How can a small protein grip a surface where oily helical side chains lie beside positive charges and exposed loop backbone? It has to cover the nonpolar patches while leaving the polar groups with partners or water. The site here belongs to an SRPBCC family protein from Actinomycetota, and the binder is an 83-residue helical miniprotein. All the structures and binding outcomes below are computed, and none is measured.

Target sequence: MPGEQLLALILEQVHERRRTLYSRSAMRFEQKFSIRRPPEDAFDYMTDTSKLASWQTHKTSVELLTEGPPRLGTRVRERTKPPGMKEFEQVVEFTAFERPQRLQVHVVGGPQPVDGTWTLEPDGDGGTRVRCVVEGDLRGAARFFGPIVRIGMARNFTDYHEKLRRNLEIA

Starting binder: MNEKLIELAKIVVEMIEDGYSDDEITDYVLEYLFKHFGDIILPEDLSDGEQFDRLFILLMRVVEIVDYFEENGDDDLDFDFDD

Co-folded model of the target and the binder:
Amino acid sequence: MPGEQLLALILEQVHERRRTLYSRSAMRFEQKFSIRRPPEDAFDYMTDTSKLASWQTHKTSVELLTEGPPRLGTRVRERTKPPGMKEFEQVVEFTAFERPQRLQVHVVGGPQPVDGTWTLEPDGDGGTRVRCVVEGDLRGAARFFGPIVRIGMARNFTDYHEKLRRNLEIA
Amino acid sequence: MNEKLIELAKIVVEMIEDGYSDDEITDYVLEYLFKHFGDIILPEDLSDGEQFDRLFILLMRVVEIVDYFEENGDDDLDFDFDD
């Protein structure tokens, strides 16, 4: 597809958002996928902080700040280096922890306050159907470019979820 | 290439101060990036995703520079933006 069509498509998305009551800074996307492992296995892998960098591959360091096994209120300090961007630090917290069906993660310290919510349901043959919702209000100059940031973050989360699925299914 | 991104960021800071709308700022930035960085973004051998990724990198660099200027002022001598 020619790149001039890419610009026109992006501008159409940006202009469509001005017709809603939401601010341009609002960002939300949803992804659904399946994993051929039980919900308990998927949940335990997703909440094992020692494995975060194995599927969220832009993370350059992960430091557990709280003691004990993963639970409601677990906090992690992360450093992240996206391609072509400056490394940044954030602190995230598990703000919902309902094993094996629901995890919510909130950025409690960092450049962009974002929530990620994963819902896990059995899918009939020993696997898991996963729904992920990511949402937040962007800060700084990023607030002007919410539709584009949404697309970029959604692409990152697609890669994360494919690696999550792959890692769980080959084990 | 950093020179043009810094120039763009200064323009964006001025547009914000002058009360331009969000749409005006967004349109200007995207048009500037495609006009001045089209040879990076638009090679026909790239997939749509690869073209988007290159645009996204440039856009996020502009965002970073604008945020720096809004926090520190836009004096070039204090700007240490490498890579």

Each mutant is made from, and compared with, the best design so far, called the template. Every change is to the binder.

## Mutant 1

Q: What does T26->V + D67->Y do? T26, in helix 2, rests on target V14 and F145 and hydrogen-bonds to the backbone of F144. D67, in helix 3, hydrogen-bonds to the backbone of target A141.

A: Predicted affinity is far lower, and the template stays. The model cannot place this mutant with confidence. Losing the polar groups that meet the target's backbone may be responsible, but neither change can be blamed individually.

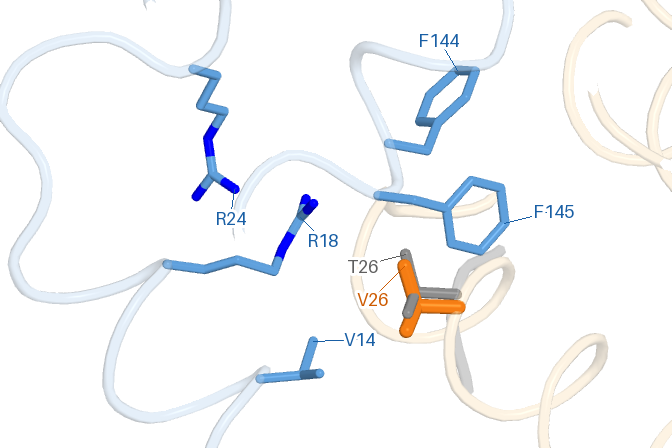
T26->V near target V14, F144 and F145, with the old side chain gray, the new one orange and target residues blue. In every panel, a dashed line is a polar contact in that particular model; only those that persist from model to model count as bonds in the text.

## Mutant 2

Q: Does D83->R matter? D83 ends the binder's tail and has no lasting contact with the target.

A: Computed binding hardly moves, so the change is dropped. The arginine lies against target K86, but a mobile tail touching a like charge probably adds little.

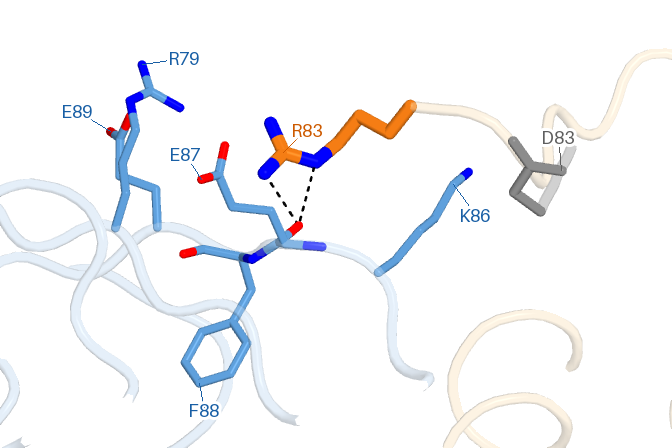
D83->R near target K86, E87 and E89, with the old binder overlaid on the new pose.

## Mutant 3

Q: What about L59->Q + M60->G in helix 3? L59 contacts target F145 and I148, and M60 covers target M85.

A: The pair is predicted to weaken binding and is discarded. Q59 keeps the same neighbors, G60 loses target M85, and binder T26 slips off target V14 and F145. A polar amide suits an oily patch poorly, and glycine can loosen a helix, so either could contribute.

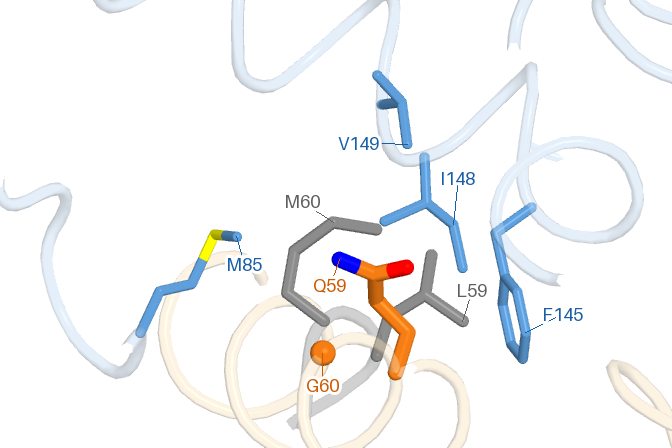
L59->Q + M60->G with target M85, F145, I148 and V149.

## Mutant 4

Q: How does F52->Q fare? The F52 ring, in helix 3, sits against target I148, I151, G152 and R155.

A: It brings a large predicted loss and is rejected. Glutamine only grazes target L6, I151 and R155, while binder F56 loses target I148. The amide likely cannot replace the ring's broad nonpolar face.

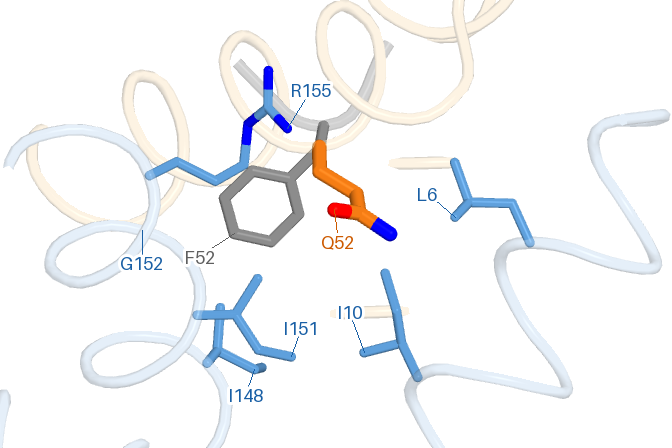
F52->Q among target L6, I148, I151, G152 and R155.

## Mutant 5

Q: And F52->L, which puts an aliphatic group where the ring meets target I148, I151, G152 and R155?

A: Computed binding goes down sharply, and F52 stays. Leucine contacts target L6 and I10 instead, and binder F56 again leaves target I148. Being hydrophobic seems insufficient here without the right shape.

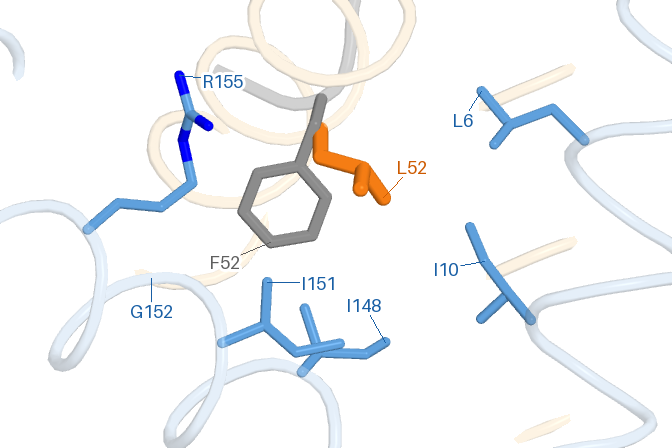
F52->L with target L6, I10, I148, I151, G152 and R155.

## Mutant 6

Q: What happens with L59->I, where leucine leans on target F145 and I148?

A: The change is predicted to be harmless but no help, and is not kept. Isoleucine holds both contacts, although binder F56 loses target V149. This patch apparently accepts either branching pattern.

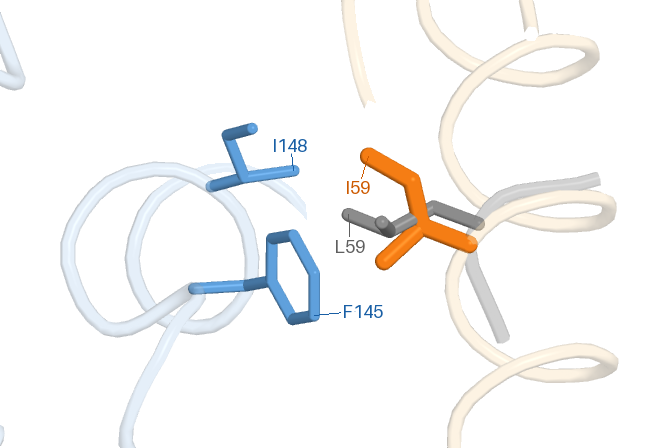
L59->I beside target F145 and I148.

## Mutant 7

Q: What comes of D48->Q + F52->M? D48, in helix 3, has no regular partner, while F52 lies on the target helix from I148 to R155.

A: Predicted affinity is much lower, leaving the template in place. Q48 reaches target L6, and M52 touches target I10 and I151 but misses I148, G152 and R155. Given the earlier single changes, the missing ring is the likelier cause.

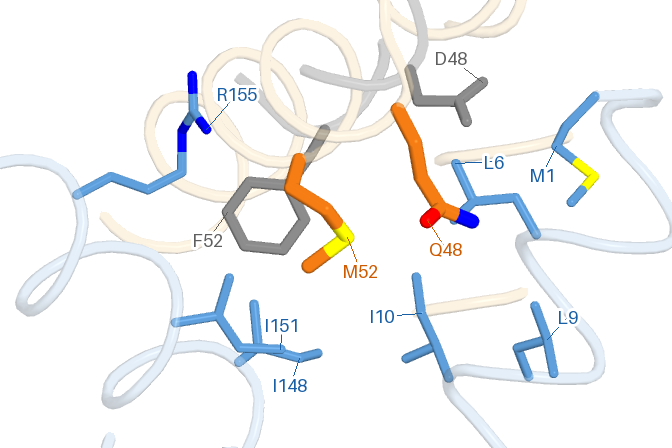
D48->Q + F52->M near target L6, I10, I151 and R155.

## Mutant 8

Q: What does F52->Y do, adding a hydroxyl to the ring that contacts target I148, I151, G152 and R155?

A: It is predicted to be very harmful and is set aside. Tyrosine settles against target I10 and I151, giving up the other partners, and binder F56 loses target I148. The hydroxyl may not fit phenylalanine's niche, forcing the ring elsewhere.

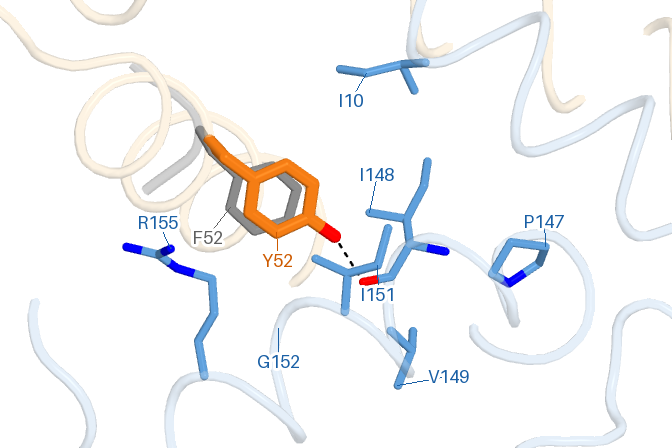
F52->Y with target I10, I148, I151, G152 and R155.

## Mutant 9

Q: How about F52->M + E64->L? Both lie in helix 3, with F52 on the target's I148 to R155 stretch and E64 against target K86.

A: The predicted loss is large, and neither change is retained. M52 again contacts target I10 and I151, while L64 turns to target M85. Losing F52 could explain the result, so this says little about leucine at 64.

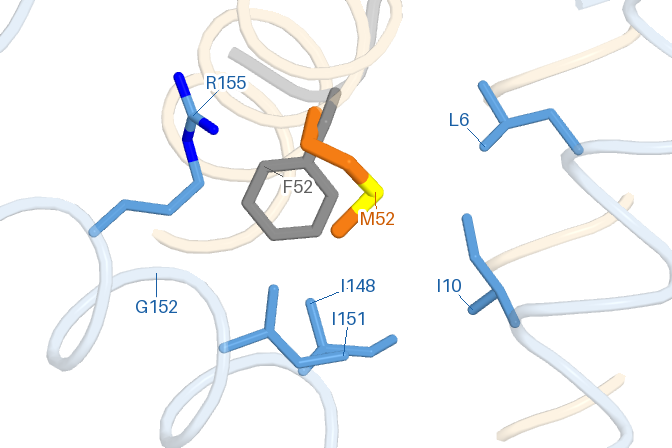
F52->M near target I10, I148, I151 and R155.

## Mutant 10

Q: What follows from F56->Y + V66->A in helix 3? F56 covers target I148, V149 and G152, and V66 touches target A141.

A: The pair is predicted to strengthen binding, and this mutant becomes the template. Y56 keeps the ring's partners, while A66 only brushes target A141. Helix 2 contacts also shift: binder I25 replaces T26 on target F145, and binder D22 takes over from D23 in the salt bridge to target R24. Alanine may favor the helix, or tyrosine may seat better, but their effects cannot be separated.

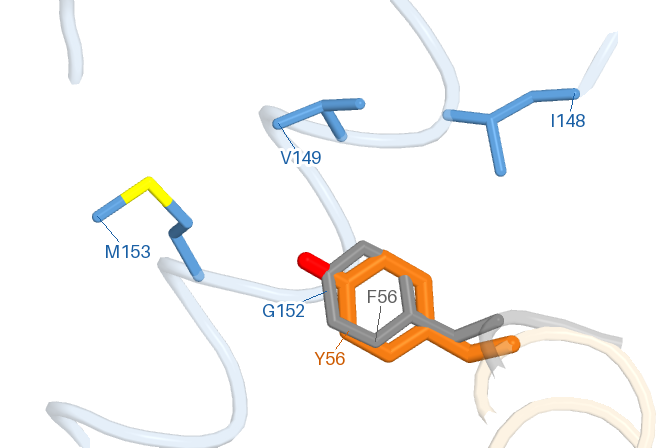
F56->Y against target I148, V149, G152 and M153.

## Mutant 11

Q: What is the effect of D48->I + V63->A? D48 now grazes target P2, and V63, in helix 3, meets target A141, A142 and F145.

A: Predicted affinity is essentially unchanged, and the template stands. I48 picks up target Q5, while A63 keeps only target A141. A gain may offset a loss, or neither may matter much.

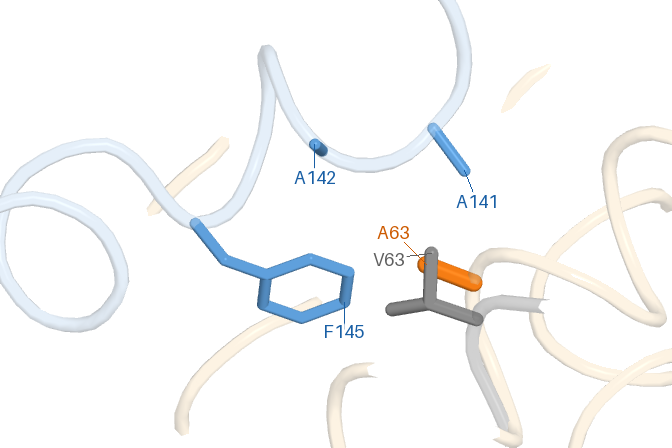
V63->A near target A141, A142 and F145.

## Mutant 12

Q: What about D67->L + D82->K? D67 hydrogen-bonds to the backbone of target A141, and D82, in the tail, makes a backbone hydrogen bond with target K81.

A: Computed binding falls steeply, so both aspartates stay. L67 rests on target G140, K82 scarcely reaches target K86, and both hydrogen bonds disappear. Leucine's side chain cannot accept a hydrogen bond, and the target's lysines may repel K82. As in mutant 1, D67 is only a suspect, because it is not changed alone.

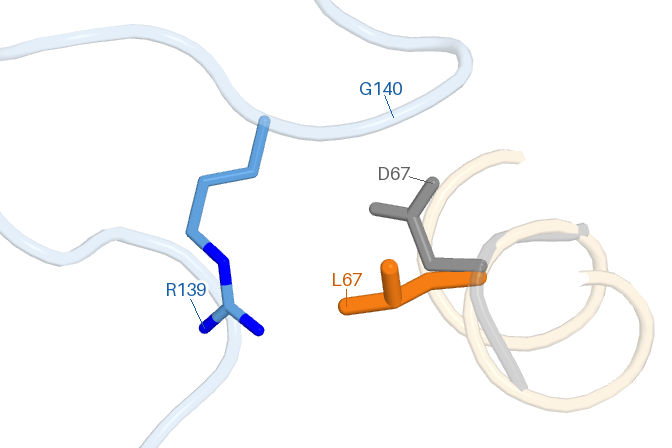
D67->L near target R139 and G140, with the old binder overlaid on the new pose.

## Mutant 13

Q: How does Q51->R + F52->S fare? Q51, in helix 3, skims target P2 and G3. F52 now contacts target L6 as well as I148, I151, G152 and R155.

A: The pair is predicted to weaken binding greatly and is dropped. No reliable bound arrangement emerges. Serine is probably too small and polar to replace the ring, though the arginine may contribute.

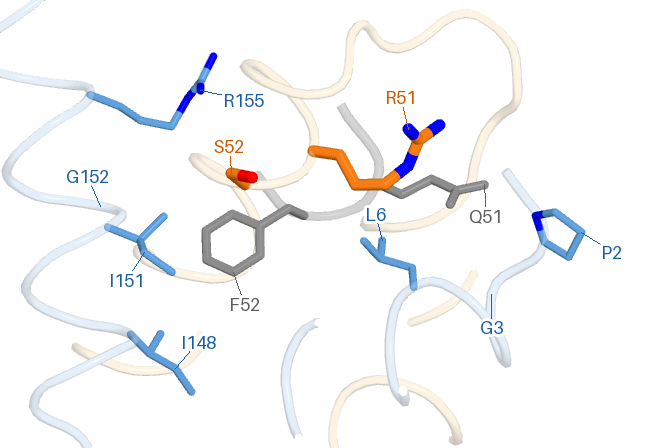
Q51->R + F52->S with target P2, G3, L6, I151 and R155.

## Mutant 14

Q: Does K10->R make a difference? K10, in helix 1, has no consistent target contact.

A: Computed binding stays level, and the template keeps its lysine. Arginine also stays clear of the target and preserves the charge, which likely explains the result.

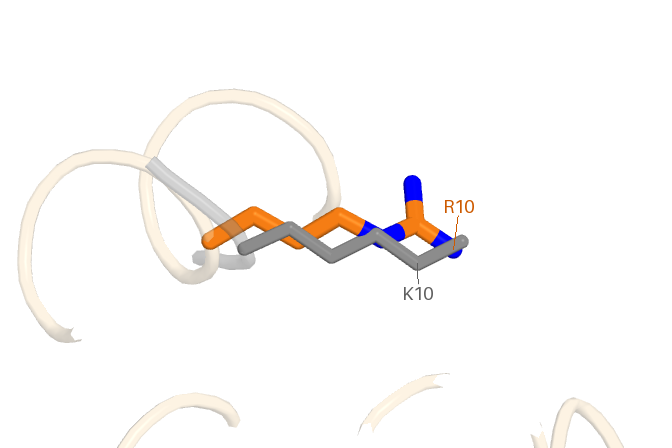
K10->R, with no target residue near enough to draw.

## Mutant 15

Q: What does Y68->F do, at a helix 3 position with no regular target partner?

A: There is no clear predicted gain or loss, and the change is not adopted. Phenylalanine finds no partner either, so the hydroxyl seems unimportant to the interface.

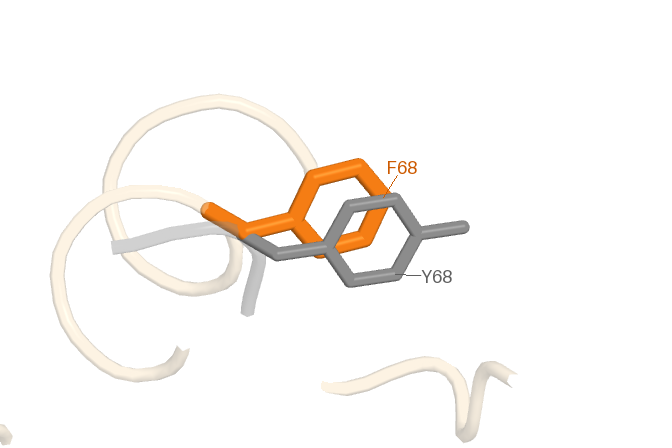
Y68->F, with no target residue in drawing range.

## Mutant 16

Q: What happens with E64->Y? In this template, E64 touches target M85 and K86 and hydrogen-bonds to the K86 backbone.

A: Predicted affinity is higher, and the mutant becomes the template. Y64 lies against target K86 without the hydrogen bond. Binder I57 regains target G84, and binder F81 in the tail reaches target M85. The ring may cover lysine's hydrocarbon stem and help this loop settle against the binder.

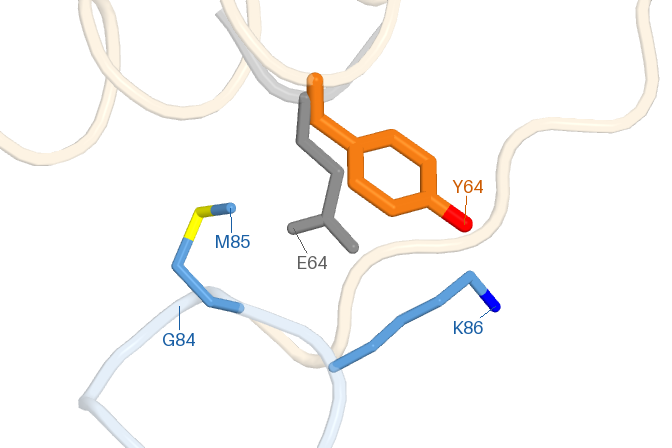
E64->Y beside target G84, M85 and K86.

## The resulting design

The best design carries F56->Y + E64->Y + V66->A. Its modelled interface is confident, and its predicted affinity is far higher than at the start.

Final binder: MNEKLIELAKIVVEMIEDGYSDDEITDYVLEYLFKHFGDIILPEDLSDGEQFDRLYILLMRVVYIADYFEENGDDDLDFDFDD

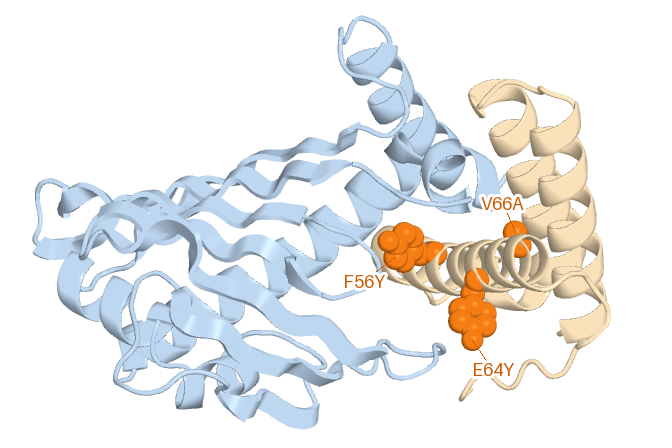
The whole final complex, with the target pale blue, the binder pale orange and the side chains that differ from the start as orange spheres.

Above all, the predictions favor phenylalanine at binder position 52, against target L6, I148, I151, G152 and R155. Every mutant replacing it suffers a large predicted loss, even with tyrosine. Beside it, they favor an aromatic ring at 56 (tyrosine, tested together with alanine at 66) and leucine or isoleucine at 59. Binder I16, I25, V29, L30 and V63 extend this nonpolar cover over target F144, F145 and I148.

At the target loop from P83 to K86, the predictions favor tyrosine over glutamate at binder position 64, with binder I57, M60 and R61 alongside. Around the rim, the model retains hydrogen bonds from binder T26 and D67 to the target's backbone, and salt bridges from binder D22, D53 and D82 to target R24, R155 and K81. None of these polar contacts is tested alone.

The predictions argue against replacing binder F52, combining a polar residue at 59 with glycine at 60, or stripping polar partners from the rim. The changes tried at binder positions 10, 68 and 83 offer no predicted benefit.